# Designing a nanobody against T-cadherin

Target, T-cadherin: SILATPILIPENQRPPFPRSVGKVIRSEGTEGAKFRLSGKGVDQDPKGIFRINEISGDVSVTRPLDREAIANYELEVEVTDLSGKIIDGPVRLDISVID

Starting nanobody binder, numbered sequentially along the chain: QVQLVESGGGLVQPGGSLRLSCVDSRSISRPHVRNWYRQAPGKERELVAALILGTRAIYADSVKGRFTISRDNAKNTVYLQMRDLKPEDTAVYYCNLQLPAGESDSPWGQGTQVTVSS

All structures and binding effects here are computed predictions, not measurements.

## Trial 1: isoleucine in place of Pro31, tryptophan in place of Gln98

Problem: Binder Pro31 rests against target Ile98, while binder Gln98 touches target Thr5 and hydrogen-bonds to the Pro6 backbone. Is this variant worth synthesizing for tighter binding?

Solution: No, it is predicted to bind far worse. No reliable pose emerges, but tryptophan may be too bulky to preserve that bond.

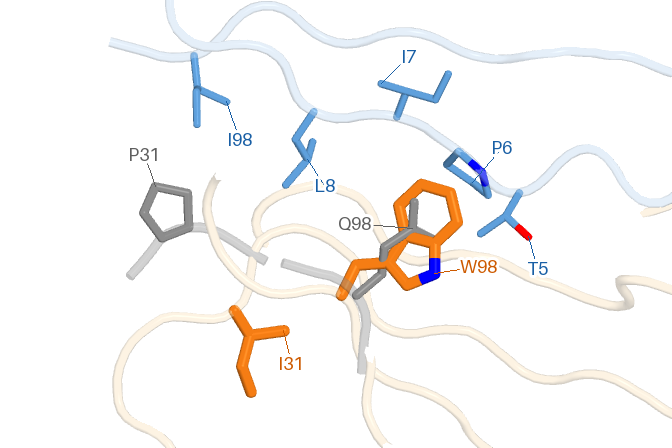
Isoleucine at 31 and tryptophan at 98, overlaid on the parent pose near target Thr5, Pro6 and Ile98 (old side chains gray, new orange, target blue). Only one of the repeated predictions is pictured each time, with dashes for its possible hydrogen bonds; the description keeps to bonds found in a majority of the models.

## Trial 2: phenylalanine in place of Leu53, leucine in place of Tyr59

Problem: Binder Leu53 contacts target Leu8 and Ile98; binder Tyr59 grazes target Arg92. How does the variant compare with the parent sequence?

Solution: Its predicted affinity falls short. The pose is uncertain, though a rigid ring may fit this hydrophobic patch poorly.

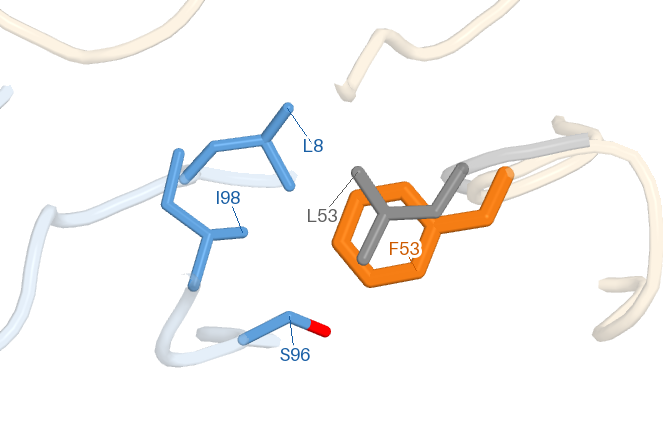
Phenylalanine at 53 near target Leu8 and Ile98.

## Trial 3: asparagine in place of Ile58, isoleucine in place of Ala101

Problem: Binder Ile58 lies against target Asp94. Binder Ala101, in CDR3, touches target Val21 and shares a backbone hydrogen bond with Leu8. Do these changes damage binding?

Solution: They don't; predicted binding improves, and both are kept. Asn58 hydrogen-bonds to target Asp94, while Ile101 retains alanine's contacts and adds target Ile9 and Pro10. A polar partner for the acid and fuller hydrophobic packing could both help, although binder Arg56 now sits near the similarly charged target Arg92.

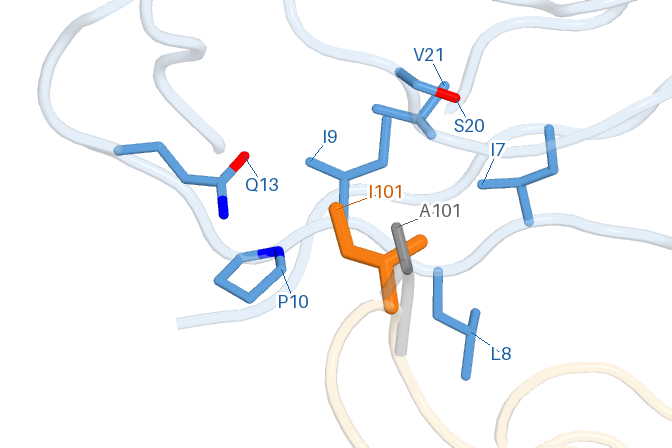
Isoleucine at 101 near target Ile9, Pro10 and Val21.

## Trial 4: phenylalanine in place of Leu53, alanine in place of Ile101

Problem: Binder Leu53 meets target Leu8 and Ile98; binder Ile101 covers target Ile9, Pro10 and Val21. Is the pair positive, negative or null for affinity?

Solution: Strongly negative, by prediction, with no dependable pose. Alanine probably surrenders the added packing, though phenylalanine may share the blame.

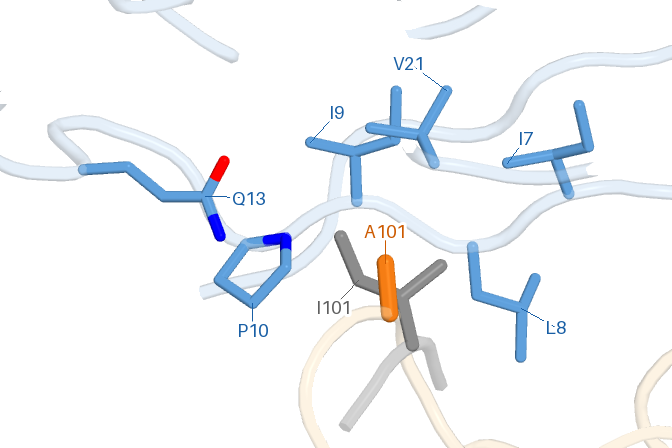
Alanine at 101 near target Ile9, Pro10 and Val21.

## Trial 5: asparagine in place of Gln98, tryptophan in place of Ile101

Problem: Binder Gln98 bonds to target Pro6's backbone; binder Ile101 touches target Ile9, Pro10 and Val21. Tighter or looser binding?

Solution: Looser, as modelled. Asn98 loses the bond, probably being too short. Trp101 keeps the backbone bond to target Leu8 and reaches Gln13 and Arg19, but leaves Ile9.

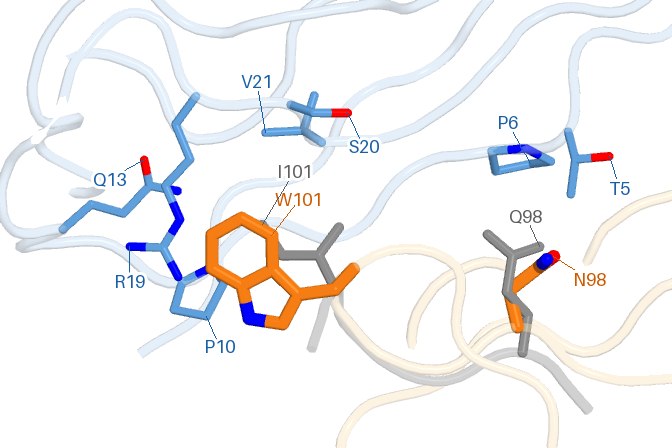
Asparagine at 98 and tryptophan at 101 near target Pro6, Gln13 and Arg19.

## Trial 6: phenylalanine in place of Val33, valine in place of Ile101

Problem: Binder Val33 sits against target Pro6 and Leu8, and binder Ile101 against target Ile9, Pro10 and Val21. Where does the variant rank?

Solution: Far below the parent sequence in predicted binding. Its placement is unresolved; phenylalanine may crowd one site, or valine underfill the other.

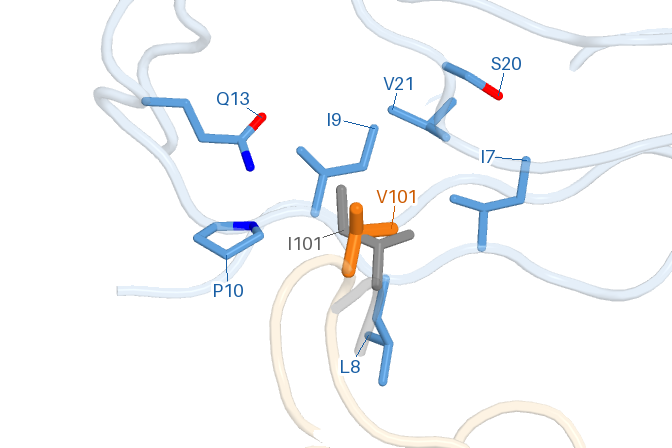
Valine at 101 near target Ile9, Pro10 and Val21.

## Trial 7: asparagine in place of Arg56, aspartate in place of Asn58

Problem: Binder Arg56 forms salt bridges with target Glu74 and Asp94; binder Asn58 hydrogen-bonds to the latter. Is this variant worth making?

Solution: No, expect much weaker binding. No convincing pose appears, plausibly because the binder loses a positive charge and gains a negative one beside two target acids.

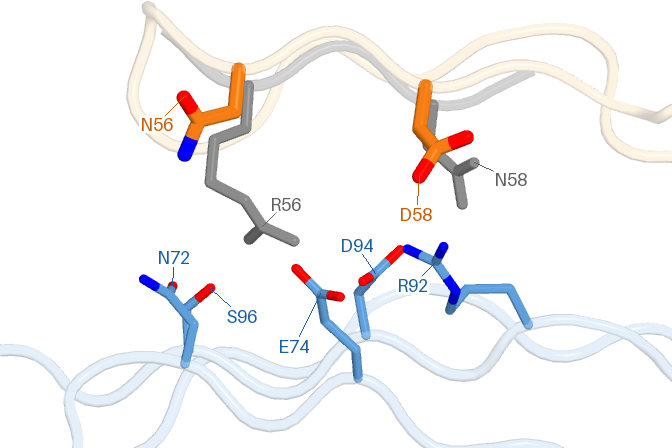
Asparagine at 56 and aspartate at 58, overlaid on the parent pose near target Glu74 and Asp94.

## Trial 8: serine in place of Arg56, isoleucine in place of Pro100

Problem: Binder Arg56 pairs with target Glu74 and Asp94; binder Pro100 contacts target Leu8 and Ile98. How does affinity compare?

Solution: It is predicted to fall far short of the parent sequence, with the pose in doubt. Serine cannot form salt bridges, and losing proline may loosen CDR3.

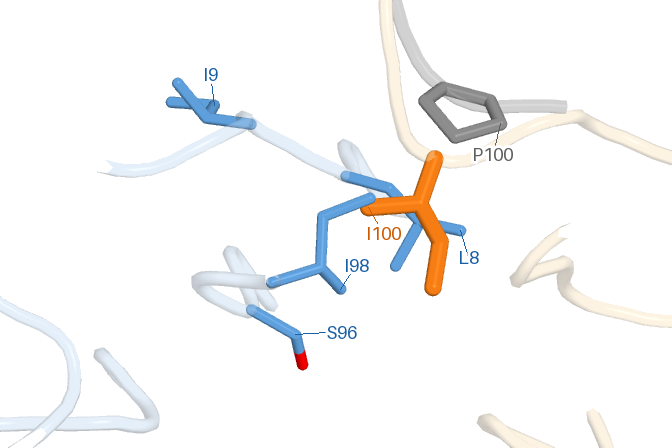
Isoleucine at 100, overlaid on the parent pose near target Leu8 and Ile98.

## Trial 9: threonine in place of Arg56, phenylalanine in place of Gln98

Problem: Binder Arg56 engages target Glu74 and Asp94, and binder Gln98 the target's Pro6 backbone. Does replacing them harm binding?

Solution: It does; predicted binding suffers badly. No pose is trustworthy, but threonine lacks arginine's charge and phenylalanine's ring cannot supply glutamine's hydrogen bond.

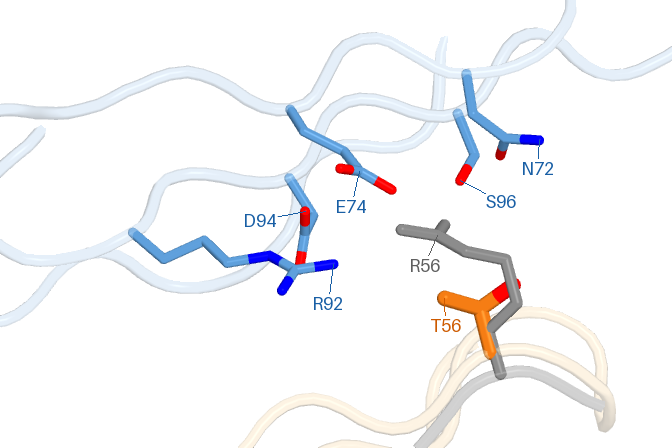
Threonine at 56 near target Glu74 and Asp94.

## Trial 10: threonine in place of Ser29, methionine in place of Leu99

Problem: Binder Ser29 makes no lasting target contact, and binder Leu99 only brushes target Leu8. Positive, negative or null for affinity?

Solution: Positive, by prediction, so both carry forward. Neither new residue holds the target steadily, leaving the gain unexplained by direct contacts. Binder Arg56 does lose its unfavorable proximity to target Arg92.

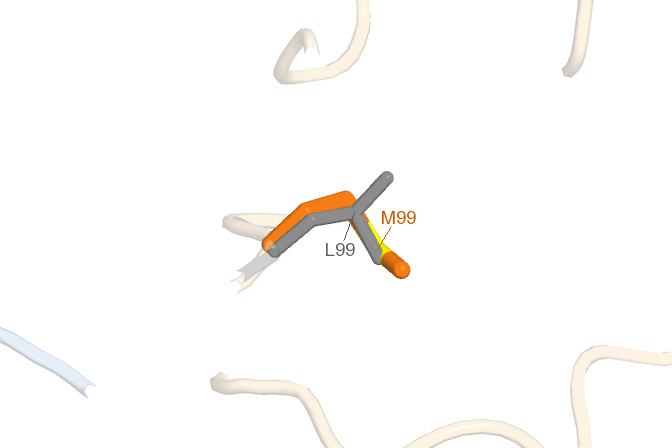
Methionine at 99, with no target residue close enough to draw.

## Trial 11: isoleucine in place of Thr55, threonine in place of Ala57

Problem: Neither of these binder CDR2 residues consistently touches the target. Tighter or looser binding?

Solution: Tighter, as computed, and both join the parent sequence. Ile55 makes no stable contact, but Thr57's backbone hydrogen-bonds to target Arg92. The two β-branched side chains may help indirectly by shaping the loop.

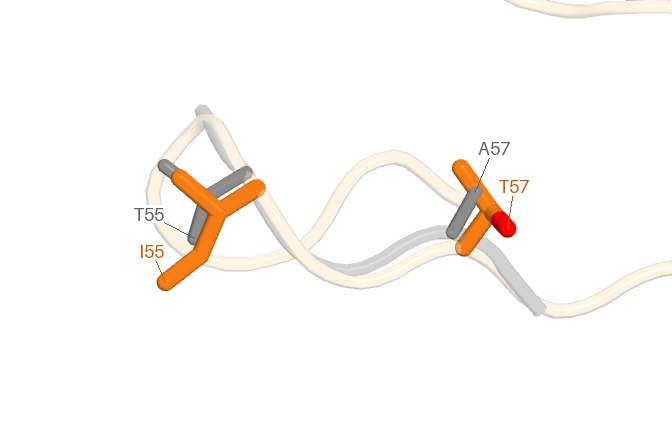
Isoleucine at 55 and threonine at 57, with no target residue close enough to draw.

## Trial 12: methionine in place of Ile52, leucine in place of Ile101

Problem: Binder Ile52 touches target Pro6 and Asp94; binder Ile101 spans target Ile9, Pro10 and Val21. How should the variant rank?

Solution: Far below the parent sequence in expected affinity. Met52 keeps both contacts. Leu101 retains target Val21 and the Leu8 backbone bond but loses Ile9 and Pro10, suggesting that branching matters even at equal size.

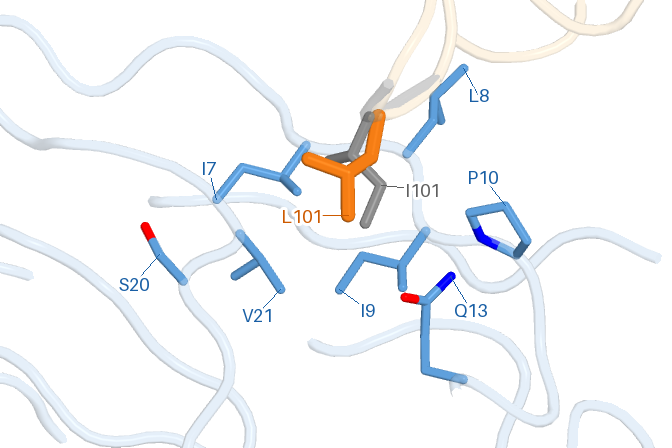
Leucine at 101 near target Ile9, Pro10 and Val21.

## Trial 13: isoleucine in place of Pro31, aspartate in place of Asn58

Problem: Binder Pro31 contacts target Ile98; binder Asn58 leans on target Arg92 and bonds to Asp94. Is synthesis worthwhile?

Solution: No, predicted binding is much poorer, without a credible pose. Aspartate may repel target Asp94, and CDR1 may need proline's rigidity.

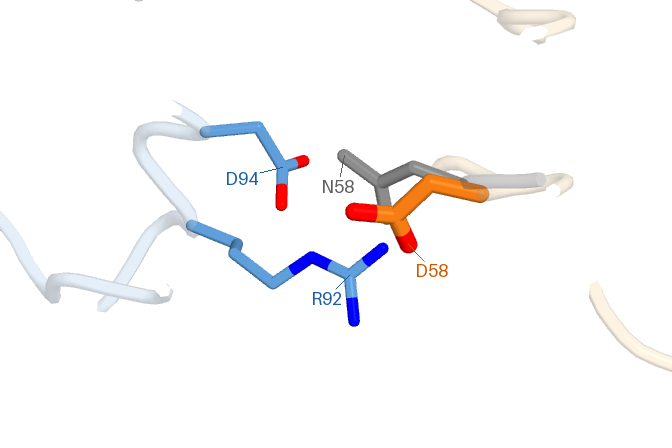
Aspartate at 58, overlaid on the parent pose near target Arg92 and Asp94.

## Trial 14: tryptophan in place of Asn35, alanine in place of Pro100

Problem: Binder Asn35 skims target Thr5 and Pro6; binder Pro100 rests on target Leu8 and Ile98. How does the variant compare?

Solution: It trails the parent sequence badly in predicted affinity, and its pose is unsettled. Tryptophan may lack room, while alanine removes proline's ring.

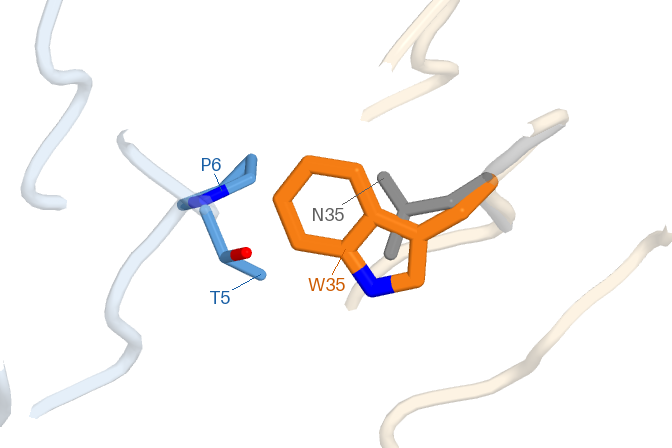
Tryptophan at 35, overlaid on the parent pose near target Thr5 and Pro6.

## Trial 15: tyrosine in place of Pro31, methionine in place of Ile52

Problem: Binder Pro31 meets target Ile98, and binder Ile52 meets target Pro6 and Asp94. Do these changes damage binding?

Solution: They do, severely, in the prediction. No firm pose results; both changes may cost rigidity. Methionine also appears in trial 12, so that loss cannot be assigned to Leu101 alone.

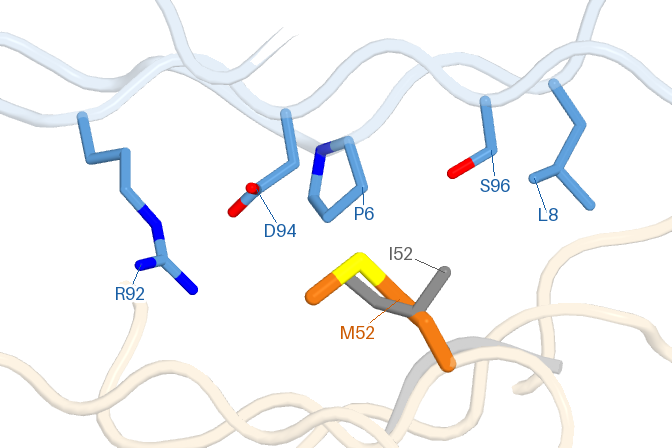
Methionine at 52, overlaid on the parent pose near target Pro6 and Asp94.

## Trial 16: histidine in place of Arg56, arginine in place of Asn58

Problem: Binder Arg56 bridges target Glu74 and Asp94 and hydrogen-bonds to Asn72 and Ser96, again near Arg92. Binder Asn58 contacts target Arg92 and Asp94. Positive, negative or null?

Solution: Strongly negative for computed affinity. Arg58 takes over both salt bridges, also near target Arg92, but His56 merely grazes Asn72. Charge pairing alone apparently cannot replace the hydrogen-bond network.

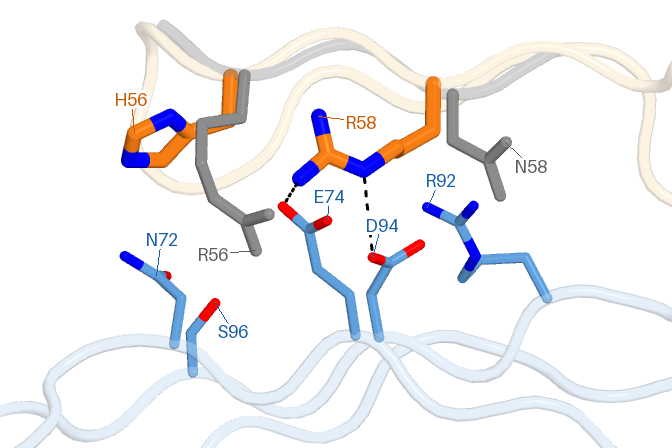
Histidine at 56 and arginine at 58 near target Asn72, Glu74 and Asp94.

## What T-cadherin wants from a binder

The best design comes from trial 11 and carries Thr29, Ile55, Thr57, Asn58, Met99 and Ile101. It is predicted to bind far better than the start, with a moderately confident interface.

Final binder: QVQLVESGGGLVQPGGSLRLSCVDSRSITRPHVRNWYRQAPGKERELVAALILGIRTNYADSVKGRFTISRDNAKNTVYLQMRDLKPEDTAVYYCNLQMPIGESDSPWGQGTQVTVSS

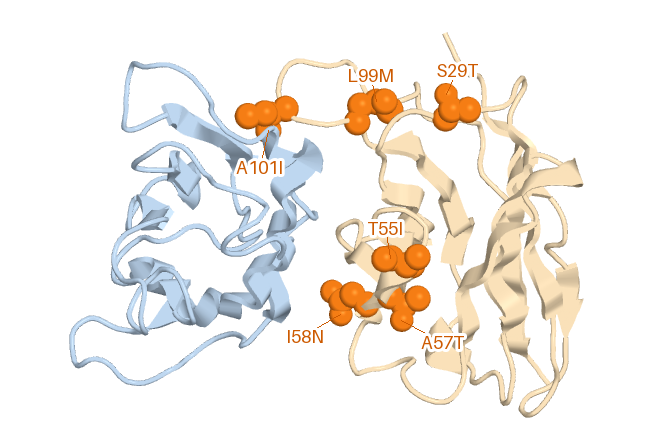
The final complex, with target pale blue, binder pale orange and changed side chains as orange spheres.

Because changes come in pairs, each preference is an inference. The predictions favor compact hydrophobic side chains over target Pro6, Leu8 and Ile98, supplied by binder Pro31, Val33, Ile52, Leu53 and Pro100. Isoleucine suits binder position 101, covering target Ile9, Pro10 and Val21 while its backbone bonds to Leu8.

The favored polar contacts come from binder Arg56 at target Asn72, Glu74, Asp94 and Ser96, neutral Asn58 at Asp94, Thr57's backbone at Arg92, and Gln98 at the Pro6 backbone. Framework contacts, never varied, join binder Tyr37 to target Leu3 and Thr5, and binder Glu44 to target Ser27.

The predictions discourage replacing either contacting proline, removing or relocating Arg56, putting an acid beside target Asp94, and adding aromatic bulk at the positions tried.